# Reading a minibinder's interface with AvrRpt2

The starting design is an 84-residue helical minibinder, modelled against the papain-like cysteine protease AvrRpt2.

Target sequence: MLSSNLTPSGTLQALPQCLADTLLDPQLSEVDPRSEAAPQAAARLNFSVQPQTQSNWCWAALSASVGNYYGTGSWTQCAVANAELGRNSCCSQPGPCNVYGYLDSALRTTRCYGGMREDRMQMPAIDNQLGMGRPVGLRCAWYGGGAHFLTIYGSDGGYLLVADSIYGYSTRALNSFPASYNGGGYWTHTYFTRKN

Starting design: NAEIEEMYRDFILIREIIREKLKEGDPEFLENVLNSVLMRMKYVKKKIEKSKGDEELQKILKEYLKELEELKKEVEKAMEEAQQ

Structure prediction before any mutation:
Amino acid sequence: MLSSNLTPSGTLQALPQCLADTLLDPQLSEVDPRSEAAPQAAARLNFSVQPQTQSNWCWAALSASVGNYYGTGSWTQCAVANAELGRNSCCSQPGPCNVYGYLDSALRTTRCYGGMREDRMQMPAIDNQLGMGRPVGLRCAWYGGGAHFLTIYGSDGGYLLVADSIYGYSTRALNSFPASYNGGGYWTHTYFTRKN
Amino acid sequence: NAEIEEMYRDFILIREIIREKLKEGDPEFLENVLNSVLMRMKYVKKKIEKSKGDEELQKILKEYLKELEELKKEVEKAMEEAQQ
């Protein structure tokens, strides 16, 4: 229901694709019903997410992290911001570059864009991408407003291994994700990645 | 200020989608929405306190808070009706 409602009307397609929410209550991210008992993920990529260094740079952090995972460059968030904004000062003066951005465009910049879908994914499709060594990006639009980009870098049974450039790594049940993640939200977009 | 304005615009658009689904009376959905709205209200209230002296930001934040409070009431009403 939510994925079809967010997609057919075109309403959320007009929204900016990336907003970091730096003030989400981290207590919600501590709820992981399987974190201690879960076996090793059946598909767990050697993926590391860069911690965000500017409040709006989830698009930059994730695209740089995916680019470094695939080896398309030695990416930093400020380098991605320079490329996306047509500037050369984001590494020495990041403040004026701390703006909203789009993950699909940022992934093109780091040569990792594999497509975008205005819908969530189900576990078989996620497992297929992970089996090809491909992290999956997503946009979570919070129920209370704003949005955030996240990366799926593994799976185990009904669970996802999620990398968040603000809150770190966690294991989340697909059936309640991202509705139960932090402040709760809709999975509005999926970003496929590949080495280009 | 641009960040808050964008959050508010996202909320207004998502709110309309939420309102349509409230009619379904799904308790898990209603609880998740209520939790998210309460957490955003907490964030907005903190921003109001930390932005004293910025009249433009205060106006946006208070409008956002008002709209969050209205959705909270709608969700609570739907929760009561789902219990019948």

The binder's helix 1 runs past the target's Tyr100, Arg139 and Tyr186. Helix 2 lies against a target turn formed by Tyr143 and Gly144, which helix 3 also reaches. All structures and binding effects here are computed, not measured.

Each candidate is compared with the working design, the best one so far. Residues belong to the binder unless identified as the target's.

## Candidate 1

Q: Lys21, in helix 1, has no lasting target contact. In helix 2, Val33 rests on the target's Tyr143, while Arg40 lies against target Gly144 and hydrogen-bonds to the backbone of target Gly145. What does Lys21Tyr/Val33Tyr/Arg40Asn do?

A: It brings a large predicted loss and is dropped. No reliable pose emerges. Tyrosine may crowd the space valine filled, and asparagine may fall short of the backbone, but the edits cannot be judged separately.

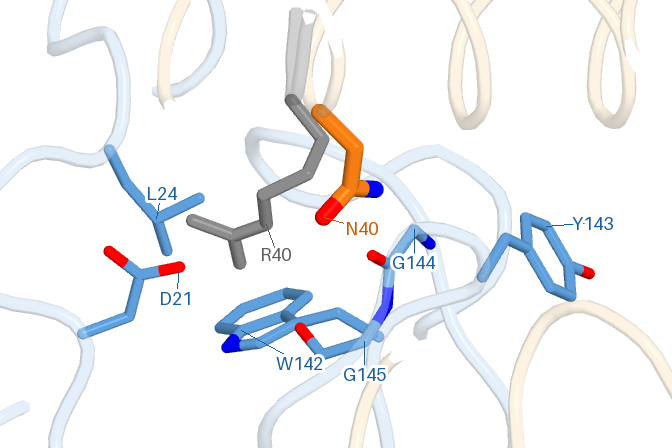
Arg40Asn near target Trp142, Gly144 and Gly145, with the old side chain gray, the new one orange and target residues blue. The close-ups each come from a single predicted structure, whose polar contacts are dashed; some don't hold up in repeat predictions, and the text doesn't count them.

## Candidate 2

Q: Asp10, in helix 1, forms a salt bridge with the target's Arg139 and sits against its Gly146. Leu68, in helix 3, grazes target Gly144. How does Asp10Glu/Leu68Tyr fare?

A: The predicted loss is large, so neither edit is kept. The model cannot place the binder with confidence. Glutamate preserves the charge, which suggests that its extra length, the tyrosine's bulk, or both fit poorly.

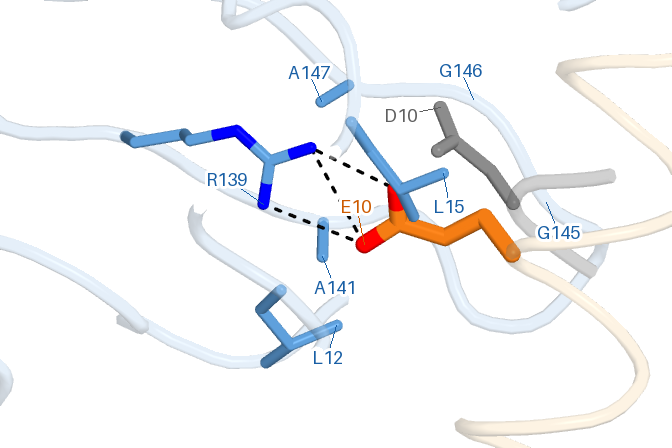
Asp10Glu beside target Arg139, Gly146 and Ala147.

## Candidate 3

Q: In helix 1, Ile14 touches the target's Ala141 and Tyr186, and Ile17 also leans on that tyrosine. What follows from Ile14Phe/Ile17Tyr?

A: The prediction is about level, and the working design stands. Both rings meet target Tyr186, and Phe14 keeps target Ala141 while adding target Pro8 and Thr188. However, the binder shifts and Asn32 leaves target Ala179, perhaps offsetting the added packing.

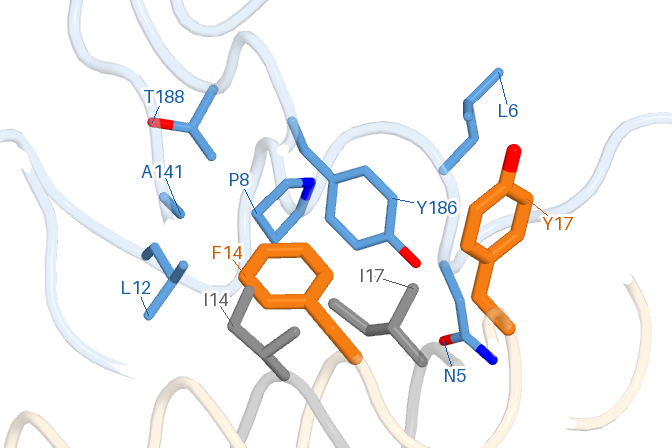
Ile14Phe/Ile17Tyr with target Pro8, Ala141, Tyr186 and Thr188.

## Candidate 4

Q: Glu3, early in helix 1, rests on the target's Tyr100, and Arg40 bonds to the backbone of its Gly145. What happens with Glu3Met/Arg40Ile?

A: A predicted loss rules this pair out. Met3 still meets target Tyr100 and Ile40 still touches target Gly144, but the hydrogen bond disappears, and the shifted pose parts Asn32 from target Ala179. Isoleucine's side chain cannot donate a hydrogen bond, a plausible cause, though Met3 may contribute.

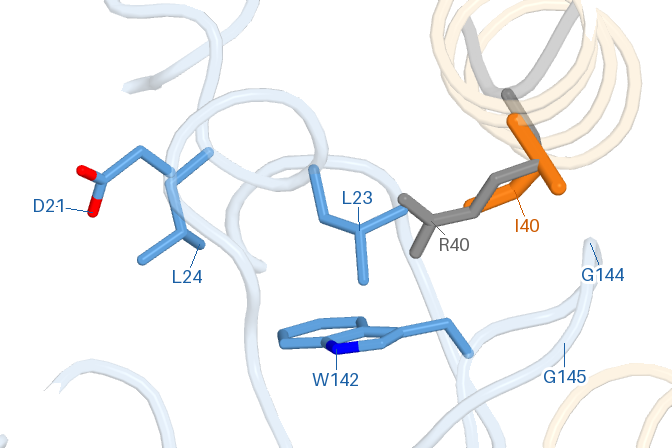
Arg40Ile near target Trp142, Gly144 and Gly145.

## Candidate 5

Q: Glu3 lies on the target's Tyr100, and Asn32, in helix 2, lies on its Ala179. What comes of Glu3Gln/Asn32Asp?

A: This is a predicted gain, and both edits enter the working design. Gln3 stays on target Tyr100, while Asp32 only brushes target Tyr143, Ala179, Ser180 and Gly183. In effect a negative charge moves between helices with little change in shape. The contacts do not explain the gain.

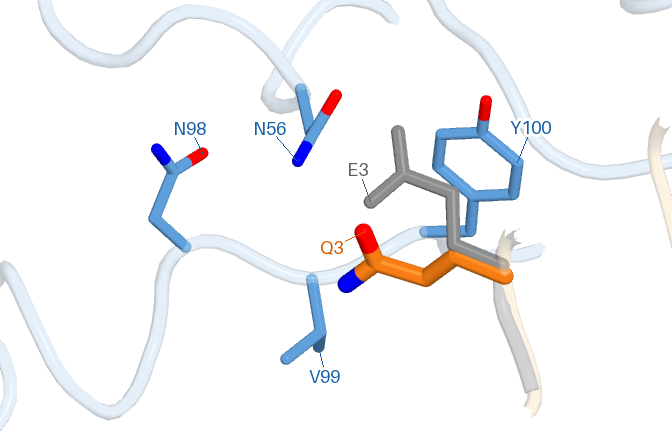
Glu3Gln beside target Asn56 and Tyr100.

## Candidate 6

Q: Glu6, in helix 1, now has no stable target contact. Ser36, in helix 2, touches the target's Tyr143 and hydrogen-bonds to the backbone of its Gly144 and Gly183. How does Glu6Asn/Ser36Ala compare?

A: It is set aside as a predicted loss. Asn6 reaches target Tyr100, and Ala36 keeps the packing but loses the hydrogen bonds. As the pose moves, Phe11 replaces Met7 against target Gly145. Removing serine's hydroxyl is the likelier cost, since it leaves the target backbone without that partner.

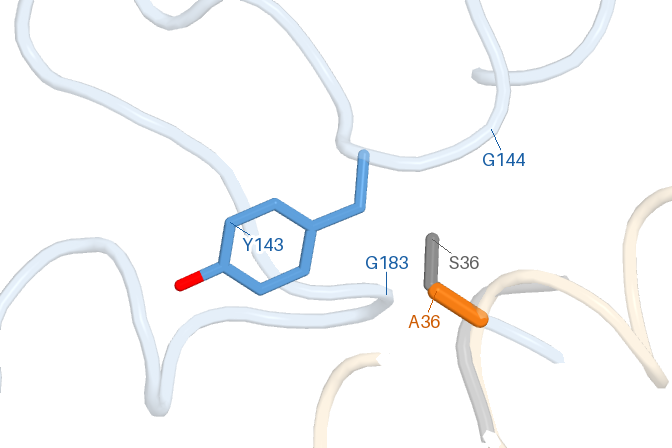
Ser36Ala with target Tyr143, Gly144 and Gly183.

## Candidate 7

Q: Ile14 now nestles against the target's Tyr143 and Tyr186, with Ile17 also on the latter. What is the effect of Ile14Val/Ile17Arg?

A: The pair yields a predicted gain and is carried forward. Both residues keep the same partners, so the contacts offer no clear reason. Valine may fit more easily, or arginine's long chain and flat, charged tip may suit the tyrosine ring.

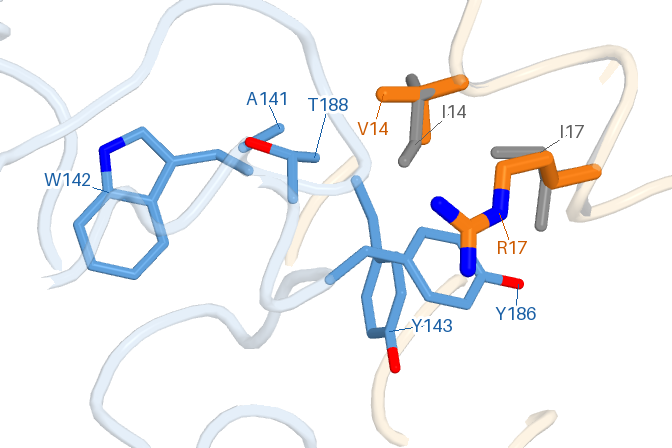
Ile14Val/Ile17Arg near target Ala141, Tyr143 and Tyr186.

## Candidate 8

Q: Gln3 rests on the target's Tyr100. Asp10 pairs with target Arg139, touches target Gly146 and here hydrogen-bonds to target Gln17. Where does Gln3Phe/Asp10Arg lead?

A: To a large predicted loss, leaving the working design unchanged. No trustworthy pose is found. Arg10 would put a bulky positive group beside the target's own arginine, a likely conflict, although Phe3 is not tested alone.

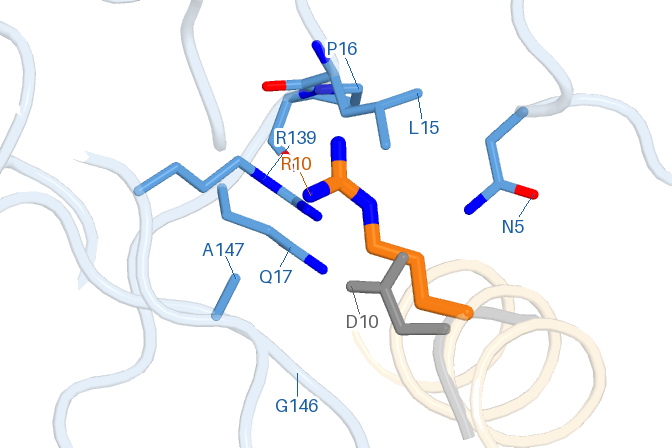
Asp10Arg near target Gln17, Arg139 and Gly146.

## Candidate 9

Q: Ala2 and Leu13, in helix 1, currently hold no steady contact. Ser36 touches the target's Tyr143 and bonds to the backbone of its Gly144. What does Ala2Arg/Leu13Met/Ser36Gln produce?

A: A predicted gain makes this the working design. Arg2 hydrogen-bonds to target Tyr102, and Met13 skims target Arg139 and Thr188. Gln36 bonds to the target backbone at Tyr143, Gly144, Gly183 and Gly184, while a shift settles Asp32 against target Tyr143 and Gly183. Glutamine's amide both donates and accepts hydrogen bonds, so it probably suits these neighboring loops, but the credit belongs to the edits as a group.

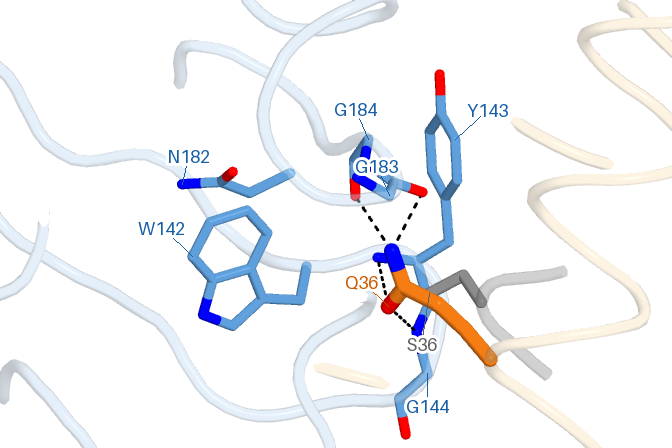
Ser36Gln among target Tyr143, Gly144, Gly183 and Gly184.

## Candidate 10

Q: In this pose Glu6 lies on the target's Tyr100, and Met39, in helix 2, has no persistent partner. What about Glu6Gly/Met39Lys?

A: With no clear predicted change, the edits are not adopted. Gly6 just grazes target Gln17, as Lys39 does target Asp25. The binder moves, letting Gln3 bond to target Asn56 and Asp10 touch target Gly145. These contacts may compensate for the one lost, or all may matter little.

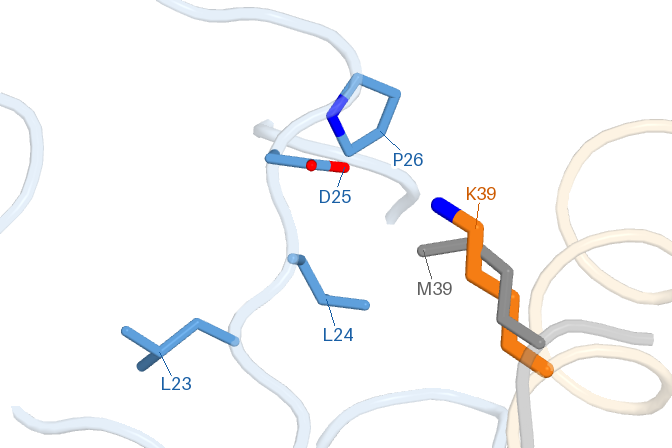
Met39Lys near target Leu23, Leu24 and Asp25.

## Candidate 11

Q: Glu6 touches the target's Tyr100, Gln36 links the target's two loops, and Tyr64, in helix 3, hydrogen-bonds to the backbone of target Gly144. How does Glu6Gly/Gln36Ala/Tyr64Trp turn out?

A: The result is a predicted loss, and it is discarded. Gly6 loses contact, while Trp64 keeps the bond and adds packing on target Gly145. Ala36 still touches target Tyr143 but forfeits the hydrogen bonds. In the shifted pose, Gln3 bonds to target Asn56 and Met7's backbone to target Gly146, yet Asp32 leaves target Tyr143 and Gly183. Since Gly6 was tolerated in candidate 10 and Ala36 also featured in candidate 6, alanine is the leading suspect.

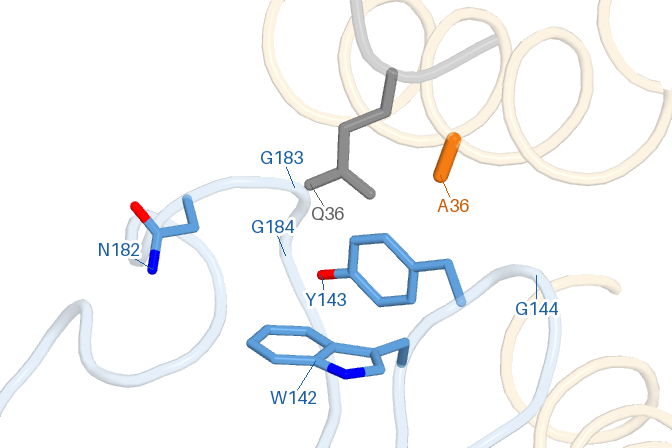
Gln36Ala with target Tyr143, Gly144, Gly183 and Gly184.

## Candidate 12

Q: Glu56 and Glu69 sit in helix 3 without regular target contacts. What does Glu56Asp/Glu69Lys do?

A: Predicted binding is essentially unchanged, and the working design stays. Neither new residue engages the target, which probably explains why even a charge reversal goes unnoticed.

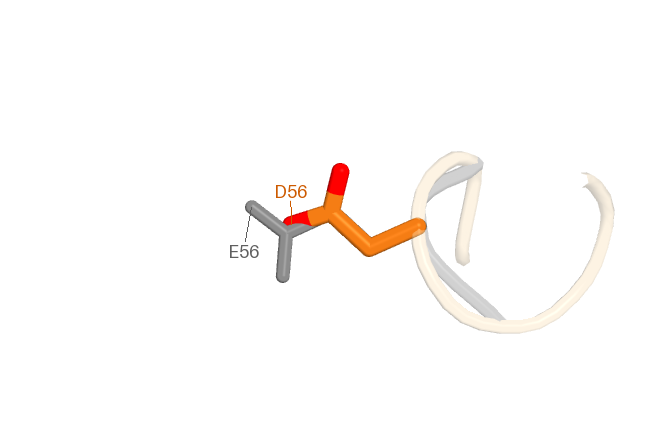
Glu56Asp, with no target residue near enough to be drawn.

## Candidate 13

Q: Asp10 makes its salt bridge with the target's Arg139 beside target Gly146, and Phe29, in helix 2, presses on target Tyr143. How does Asp10Leu/Phe29Leu fare?

A: It suffers a large predicted loss and goes no further. The binder's placement becomes uncertain. Leucine can supply neither a salt bridge nor an aromatic face. Glutamate, arginine and leucine at position 10 have each accompanied a large loss, suggesting that both short length and negative charge matter, though each came with another edit.

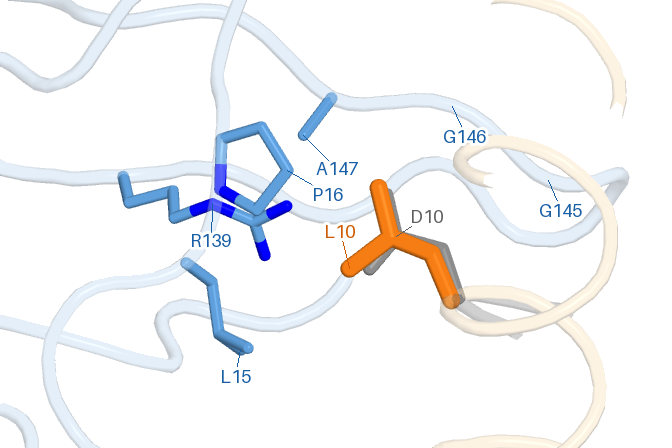
Asp10Leu beside target Arg139, Gly145 and Gly146.

## Candidate 14

Q: Glu6 rests against the target's Tyr100, while Glu69 has no settled contact. What results from Glu6Gly/Glu69Lys?

A: Neither a predicted gain nor a loss, so the working design is retained. The pose shifts, and neither new residue holds on to the target. Glu6's contact appears dispensable, in agreement with candidate 10.

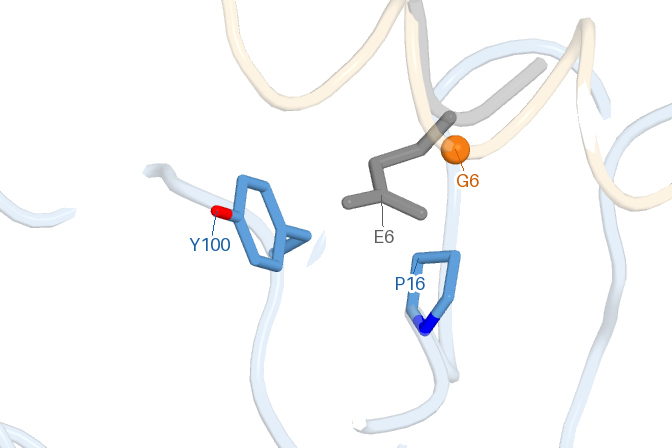
Glu6Gly near target Pro16 and Tyr100.

## Candidate 15

Q: In helix 1, Phe11 covers the target's Gly144, and Ile18 touches its Tyr143 and Tyr186. What follows from Phe11Met/Ile18Asn?

A: A large predicted loss follows, and the edits are left behind. Met11 meets target Tyr143 and Gly144, while Asn18 retains only target Tyr143. The binder shifts: Asp10 gains target Ala141 and Gly145, Met13 gains target Tyr186, and Asp32 loses target Tyr143. Trading a flat ring for a flexible chain, and a hydrophobic residue for a polar one, probably weakens the packing despite those new contacts.

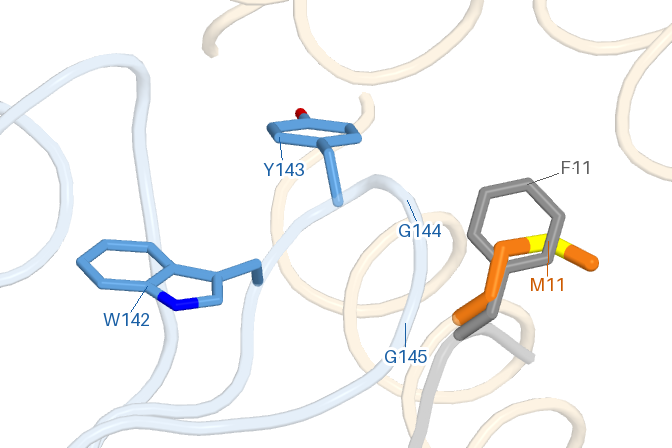
Phe11Met beside target Trp142, Tyr143, Gly144 and Gly145.

## What the target wants

The best design overall is candidate 9, carrying Ala2Arg/Glu3Gln/Leu13Met/Ile14Val/Ile17Arg/Asn32Asp/Ser36Gln. It shows a large predicted gain over the start, with a confidently modelled interface.

Final design: NRQIEEMYRDFIMVRERIREKLKEGDPEFLEDVLNQVLMRMKYVKKKIEKSKGDEELQKILKEYLKELEELKKEVEKAMEEAQQ

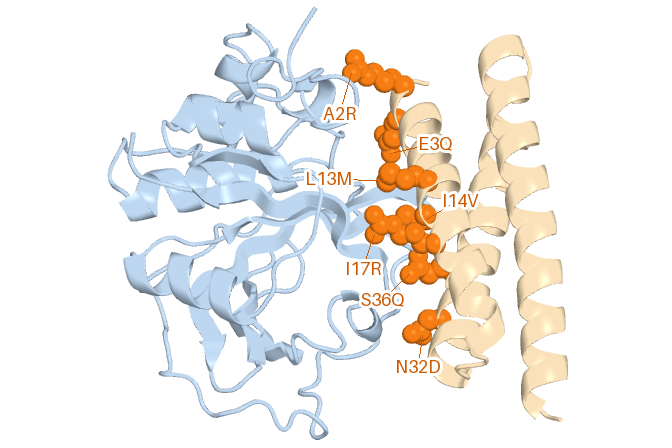
The final complex, with the target pale blue, the binder pale orange and side chains that differ from the start as orange spheres.

The predictions favor hydrophobic packing around the target's Tyr143, Gly144 and Tyr186, supplied by Phe11, Val14, Ile18, Phe29 and Val33, with Arg17 and Asp32 alongside. They also favor side chains that hydrogen-bond to the backbone of the target's glycine-rich stretches: Gln36, Arg40 and Tyr64. A short acid, Asp10, suits target Arg139. At the start of helix 1, Arg2 bonds to target Tyr102 and Gln3 rests on target Tyr100, while Met7 lies against target Leu19 and Gly146.

Because the edits came in groups, these preferences are inferences. The predictions argue against replacing Asp10, putting nonpolar side chains at 36 or 40, or giving up the Phe11 and Ile18 pair. Larger rings at 14 and 17 bring no predicted benefit, while positions 6, 39, 56 and 69 appear to leave room for change.